# A nanobody against the helical face of a hemerythrin-like protein

An aspartate stood out at this binding site, a negative charge beside a patch of phenylalanines and histidines on the target's helices. The target was a hemerythrin-like domain-containing protein from Bacteroidota, possibly a single domain of the full protein, and the binder was a nanobody. All structures and binding effects described here came from computation, and none was measured.

Target sequence: MENQTYNIATLHKEIVEWKELVLLVRDEIAIFEHQLGELLSSPQEMDVMQFAQHFESQFIRHKEVSDELFHDLKIADHNLKVILERNPEMESVEGLDHEELRDRVQTYEKLFNELKGNYRHFLAAALS

Starting nanobody: EVQLVESGGGLVQAGGSLRLSCVASGINGDWYLVAWYRQPPGNERDWVATIFLDLTKYADSVKGRFTVSRDNAKNTLYLQMNSLEPEDTATYYCWDVARKIWGQGTLVTVSS

In silico complex, binder last:
């Protein structure tokens, strides 16, 4: 059973938290890209190079997803502000795709945590 | 302390198949990033395939014919080689990337 009516304060709080999550993920990817760049500053054999290139591609893909999600979160936040400005006594709204957005953020975080774990294991093995 | 021992090599006719094994002993910790290399007679060692966790990468010359897999319970890495060609003739080595340890090698000879 889906909940189609949402408390505005709850919606705003979640959107802010999700935007902060995406920014934190972007910051972590930048750290990982720097680490990977340091690894690749030395010659690497094909066994390492193939997976280094794999992670470079994955980081590019995740940054693209991060930017798309952050953009949509900004739009959702703006739309909520417009609704509130037009109906300042309103405490709840309906007809929003907020549950779909929550699912996207949850999937985004799960997939990033998987990538992060795999990358850290790889980097540890490659630097030994 | 850590040792890698390859087995399963031998003489096979072109078009045939072999499965190589690499058994690791003395592993203390994770065995995540492991590769197969081969050294054709009179040549340098060439990278064949690597397994990292559940991810695999292959040299172009073996894609679609070779499959690498791992049995973590047995600390064993496998290389399934199908549709073998005379150019696959080499001594095949297991390589632990993190520990920088080679196995002793197993000879594969593919005759036409």
């Amino acid at each position: 059973m889906e909940n189609q009516t949402y408390n505005i304060a709850t919606l705003h709080k979640e959107i802010v938290e999700w935007k902060e999550l995406v920014l934190l993920v972007r910051d972590e990817i930048a750290i990982f890209e720097h680490q990977l760049g340091e690894l690749l500053s030395s010659p690497q054999e094909m066994d390492v190079m193939q997976f280094a290139q794999h992670f470079e591609s994955q980081f590019i893909r995740h940054k693209e997803v991060s930017d798309e999600l952050f953009h949509d979160l900004k739009i959702a936040d703006h739309n909520l502000k417009v609704i509130l400005e037009r109906n300042p006594e309103m405490e709840s709204v309906e007809g929003l795709d907020h549950e779909e957005l929550r699912d996207r953020v949850q999937t985004y975080e799960k997939l990033f945590n998987e990538l992060k774990g795999n990358y850290r294991h790889f980097l540890a093995a490659a630097l030994s | 302390e850590v040792q890698l021992v390859e087995s399963g090599g031998g003489l096979v006719q072109a078009g045939g198949s072999l499965r190589l094994s690499c058994v690791a002993s003395g592993i203390n910790g994770d065995w995540y990033l492991v590769a197969w290399y081969r050294q054709p007679p009179g040549n340098e060692r060439d990278w064949v395939a690597t397994i990292f966790l559940d991810l695999t990468k292959y040299a172009d010359s073996v894609k679609g014919r070779f499959t690498v897999s791992r049995d973590n319970a047995k600390n064993t890495l496998y290389l399934q080689m199908n549709s073998l060609e005379p150019e696959d003739t080499a001594t095949y080595y297991c390589w632990d990337v993190a520990r920088k340890i080679w196995g002793q090698g197993t000879l594969v000879t593919v005759s036409s």

Residues are numbered sequentially along each chain, without an antibody numbering scheme.

In the starting model, that aspartate, Asp47, formed hydrogen bonds with the binder's Tyr37 and Trp95. The binder's CDR2 covered the aromatic patch of target Phe51, His54, Phe55, His121 and Phe122, while CDR1 and CDR3 reached toward target Ala125 and Ser128. Each variant carried one change and was compared with the incumbent, the best design up to that point.

## CDR2 and the surface around target Phe51

T50M, in CDR2, produced a large predicted loss. The binder's Thr50 had rested against target Asp47 and Phe51, and with methionine there the complex could not be modelled reliably. A long side chain may not have fitted where the short threonine did.

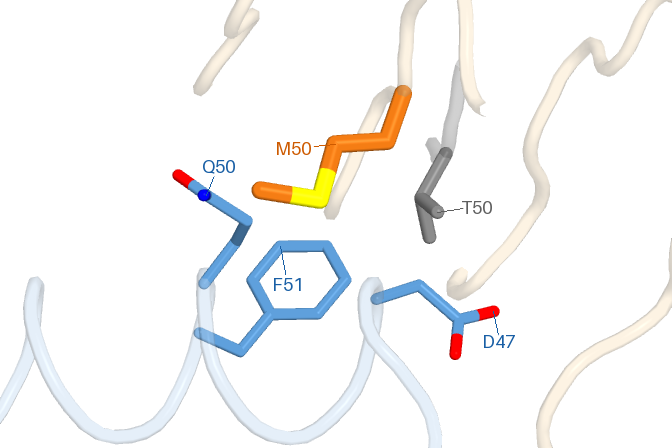
T50M is shown with target Asp47, Gln50 and Phe51, with the old side chain in gray, the new one in orange and target residues in blue. These views use one predicted model apiece and draw its polar contacts as dashes; the discussion ignores those that don't recur across predictions.

With L55Y, also in CDR2, predicted affinity decreased sharply. The binder's Leu55 had lain against target Phe51 and His54, but the tyrosine variant yielded no dependable binding arrangement. Aromatic neighbors can favor another ring, though here its bulk or polar hydroxyl may have been hard to accommodate.

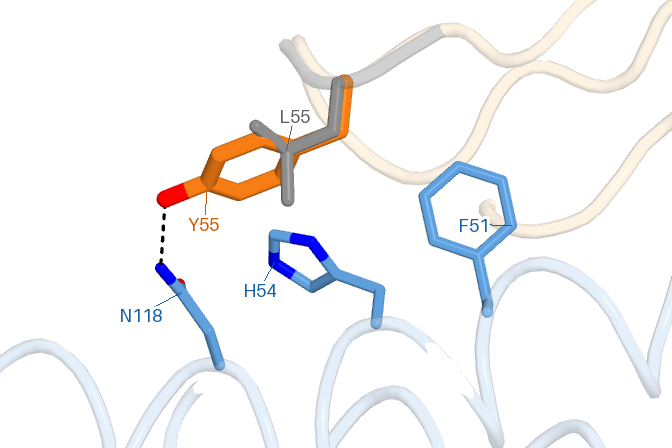
L55Y is shown beside target Phe51, His54 and Asn118.

K57S came out behind in the prediction. The binder's Lys57, further along CDR2, had stretched across target Gln50, Phe51 and His54. The serine variant's placement was uncertain, but so short a side chain would probably lose the surface supplied by lysine's hydrocarbon stem.

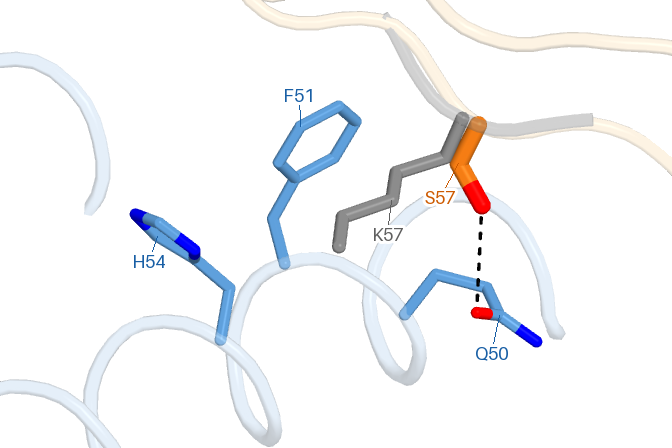
K57S is shown with target Gln50, Phe51 and His54.

F52L brought a large predicted gain. The binder's Phe52, in CDR2, had contacted target Phe51, Phe55, Asn118, His121 and Phe122, whereas leucine kept only the phenylalanines. Nearby, binder Tyr32 gained contact with target Ala125 and binder Leu53 with target His121, while binder Leu33 left target Phe122 and binder Leu55 left target His54. The smaller side chain may have fitted the hydrophobic patch more comfortably and let its neighbors settle. This variant became the incumbent, and F52L was carried forward.

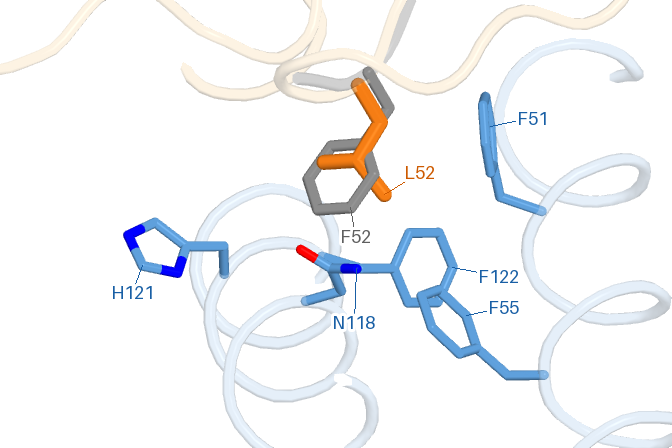
F52L is shown among target Phe51, Phe55, Asn118, His121 and Phe122.

The predicted effect of T50I was negative. Isoleucine touched target Asp47 and Phe51 just as threonine had, while binder Leu33 picked up target Phe51 and binder Val97 lost target Asp47. Taken with the methionine result, this suggested that a small, partly polar residue suited a spot next to a carboxylate better than a larger hydrophobic one.

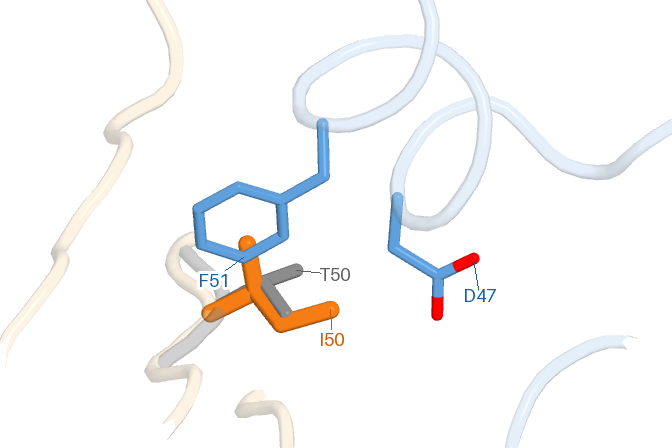
T50I is shown next to target Asp47 and Phe51.

The modelled interface deteriorated with K57H. Histidine preserved lysine's contacts with target Gln50, Phe51 and His54, and binder Leu33 gained target Phe51. However, binder Tyr32 lost its contact with target Ala125 and a hydrogen bond that it made in the incumbent to the backbone of target His121. A rigid, mostly uncharged ring may have covered the same residues less well than the flexible, positive lysine.

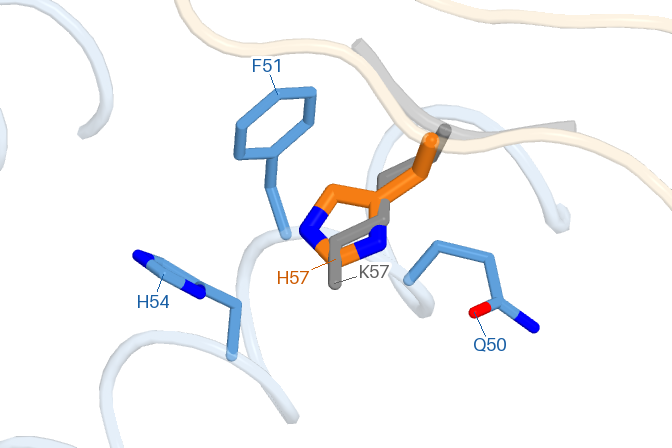
K57H is shown against target Gln50, Phe51 and His54.

I51P came out far behind in the prediction. Both the isoleucine and the proline at this CDR2 position only grazed target Phe51, yet the nanobody shifted on the target. Binder Tyr32 traded its backbone hydrogen bond partner from target His121 to Asn118. Both it and binder Leu33 left target Ala125, with Leu33 meeting target Phe51 and Phe122 instead. Proline restricts the backbone and lacks an amide hydrogen, so it probably disturbed the support for CDR2.

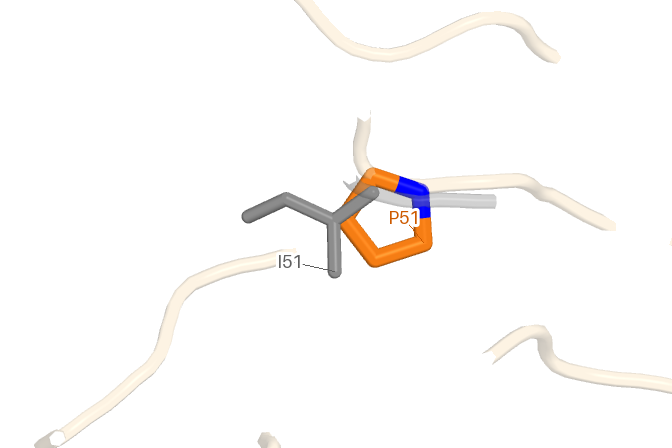
I51P is shown with the old binder laid onto the new pose and no target residue close enough to be drawn.

L55H caused a large predicted loss. In the incumbent, binder Leu55 touched target Phe51 and Asn118, and histidine retained only Phe51. Binder Leu33 regained target Phe122, but Tyr32 lost its hydrogen bond to target His121 and its contact with Ala125, and binder Val97 left target Asp47. As with tyrosine, a polar ring seemed a poor substitute for an aliphatic side chain.

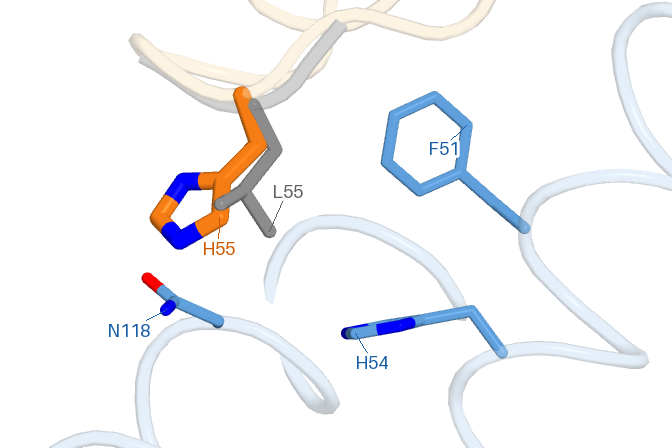
L55H is shown with target Phe51, His54 and Asn118.

## The helix bearing target His121 and the neighboring patch

Predicted affinity increased with L33M, in CDR1. The binder's Leu33 had contacted target Ala125, and methionine kept that contact while also reaching target Phe122. Binder Tyr32 added a hydrogen bond to the backbone of target Ala125, although binder Val97 lost target Asp47. The longer, unbranched side chain plausibly bridged this hydrophobic stretch without displacing Tyr32. The variant became the incumbent, carrying F52L/L33M forward.

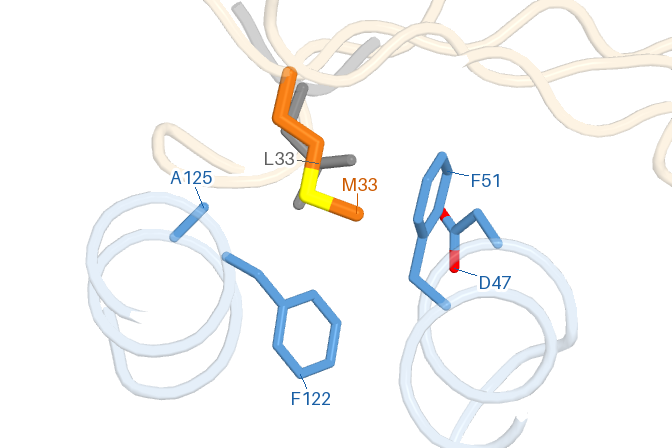
L33M is shown with target Asp47, Phe51, Phe122 and Ala125.

L53K, in CDR2, had a negative predicted effect. Leucine had touched target Asn118 and His121, but lysine kept only His121. Binder Tyr32 also lost its hydrogen bonds to the backbone of target His121 and Ala125, along with its packing against Ala125. With no acidic partner among its contacts, the new charge probably offered little in return for leucine's compact nonpolar surface.

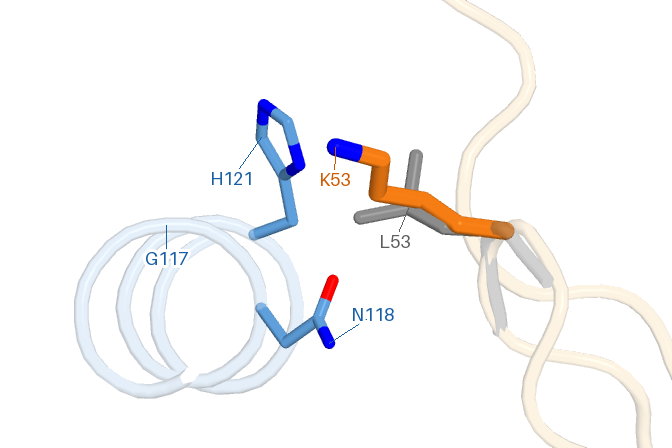
L53K is shown near target Gly117, Asn118 and His121.

With L52P, the modelled interface deteriorated severely. In the incumbent, binder Leu52 nestled among target Phe51, Phe55, His121 and Phe122, while the proline variant could not be placed with confidence. The benefit of shrinking this residue evidently had a limit: proline may have both underfilled the patch and distorted the loop.

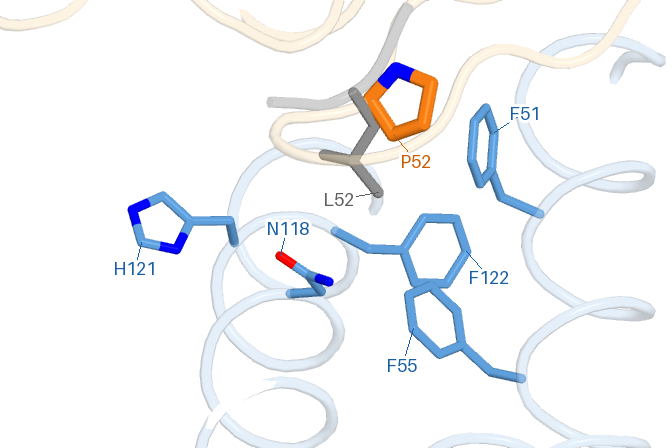
L52P is shown laid onto the earlier design's pose, with target Phe51, Phe55, Asn118, His121 and Phe122.

L55A gave a predicted loss. Alanine still touched target Phe51 but no longer reached Asn118 as leucine had, and binder Tyr32 lost its hydrogen bond to the backbone of target Ala125. The setback was milder than with either ring, suggesting that too little nonpolar bulk was easier to tolerate here than a polar aromatic group.

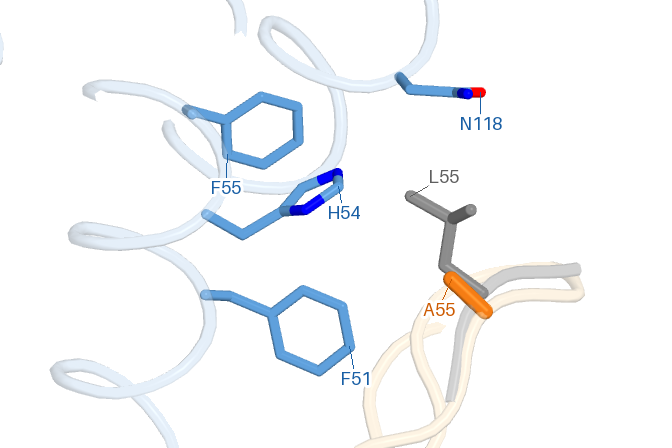
L55A is shown with target Phe51, His54, Phe55 and Asn118.

Predicted affinity decreased with K57F. Phenylalanine met target Gln50, Phe51 and His54, as lysine had, but binder Tyr32 again lost its hydrogen bond to target Ala125. The local contacts did not explain the result. Serine, histidine and phenylalanine all lacked lysine's combination of flexible length and positive charge, and the variants did not separate those properties.

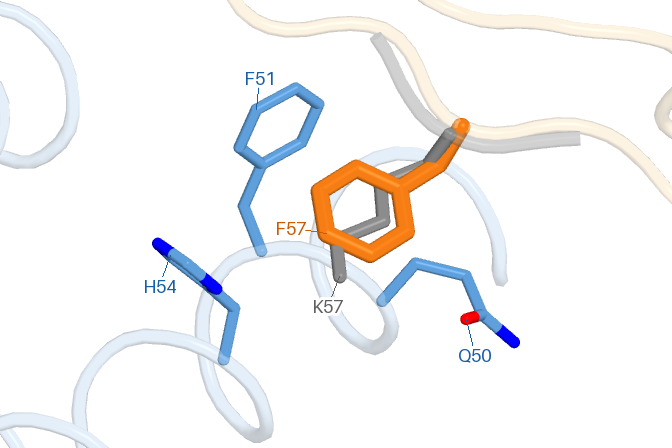
K57F is shown against target Gln50, Phe51 and His54.

## Polar groups around the aromatic patch

The predicted effect of K100L, in CDR3, was strongly negative. The binder's Lys100 had formed a hydrogen bond to the backbone of Ser128, the last residue of the target sequence, and the leucine variant had no trustworthy position on the target. Leucine's side chain cannot donate a hydrogen bond, so the change may have removed an anchor at the edge of the site.

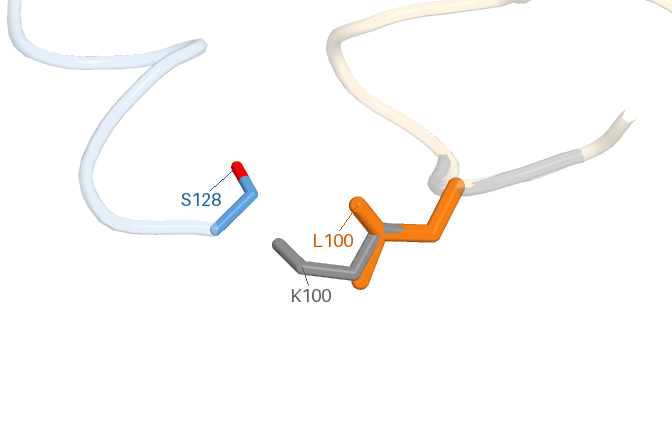
K100L is shown laid onto the earlier design's pose, beside target Ser128.

L55D came out far behind in the prediction. Where leucine had lain against target Phe51 and Asn118, aspartate left the binding arrangement unresolved. A carboxylate is costly to strip of water against a phenyl ring, which fitted the apparent preference for a medium-sized aliphatic residue at this position.

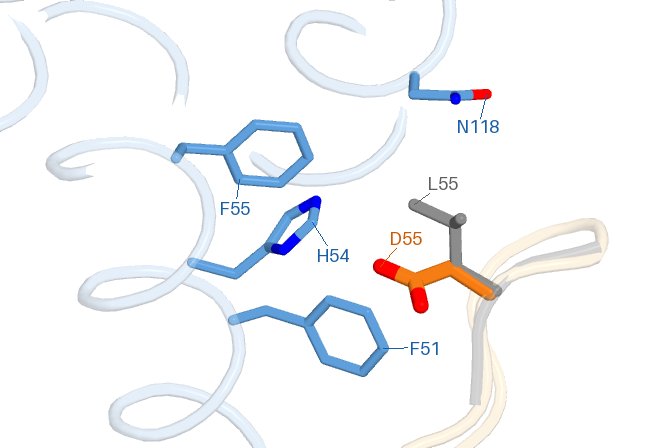
L55D is shown laid onto the earlier design's pose, with target Phe51, His54, Phe55 and Asn118.

A35Y, at the end of CDR1, led to a large predicted loss. The binder's Ala35 had made only glancing contact with target Asp47, and no reliable complex emerged with tyrosine. The ring probably crowded the space where that aspartate met binder Tyr37 and Trp95, so the light contact need not have meant spare room.

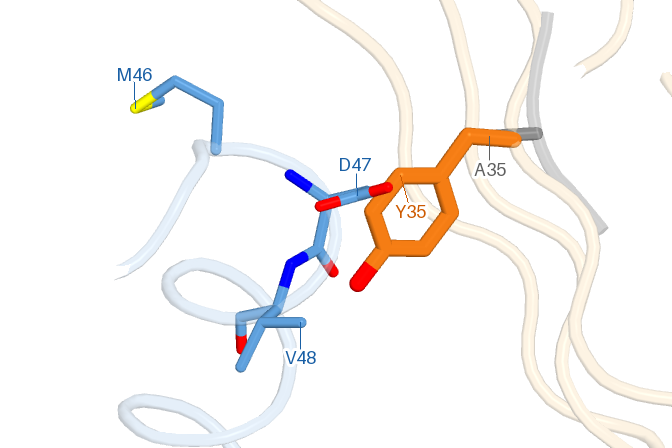
A35Y is shown laid onto the earlier design's pose, near target Met46, Asp47 and Val48.

## What the target wanted from a binder

The best design overall was F52L/L33M, which came out far ahead of the starting nanobody in the prediction and had a confidently modelled interface.

Final nanobody: EVQLVESGGGLVQAGGSLRLSCVASGINGDWYMVAWYRQPPGNERDWVATILLDLTKYADSVKGRFTVSRDNAKNTLYLQMNSLEPEDTATYYCWDVARKIWGQGTLVTVSS

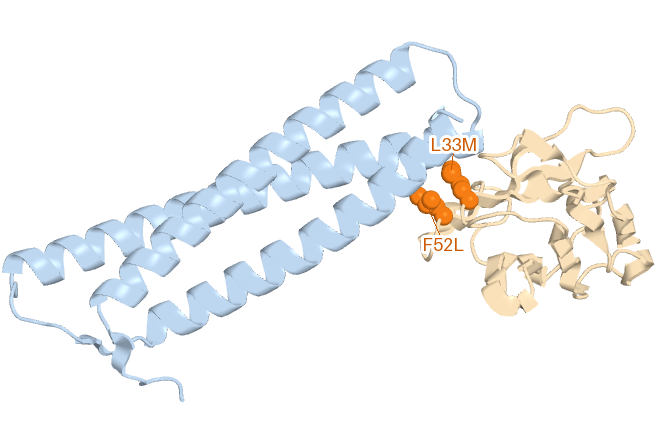
The whole final complex is shown with the target in pale blue, the binder in pale orange and the side chains changed by F52L/L33M as orange spheres.

Over the target's aromatic patch, the predictions favored medium-sized nonpolar side chains on the binder: Leu52 against Phe51, Phe55, His121 and Phe122, Met33 across Phe122 and Ala125, Leu53 against Asn118 and His121, and Leu55 against Phe51 and Asn118. They also favored the binder's long, charged Lys57 over target Gln50, Phe51 and His54, and its Lys100 as a hydrogen bond donor to the backbone of target Ser128.

Around target Asp47, the predictions favored keeping binder Ala35 and Thr50 small. Binder Tyr37 and Trp95 supplied the hydrogen bonds to that aspartate, and Trp47 covered target Met46, Asp47 and Gln50, though none of them was varied. Binder Tyr32 was also never changed, but its hydrogen bonds to the backbone of target His121 or Ala125 were lost in several variants with lower predicted affinity, making them worth watching.

The predictions disfavored proline at binder positions 51 and 52, extra bulk beside the aspartate, lysine at 53, and polar rings, negative charge or truncation at 55. They also favored close fit over broad contact, since the largest predicted gain came from a smaller side chain that touched less of the target.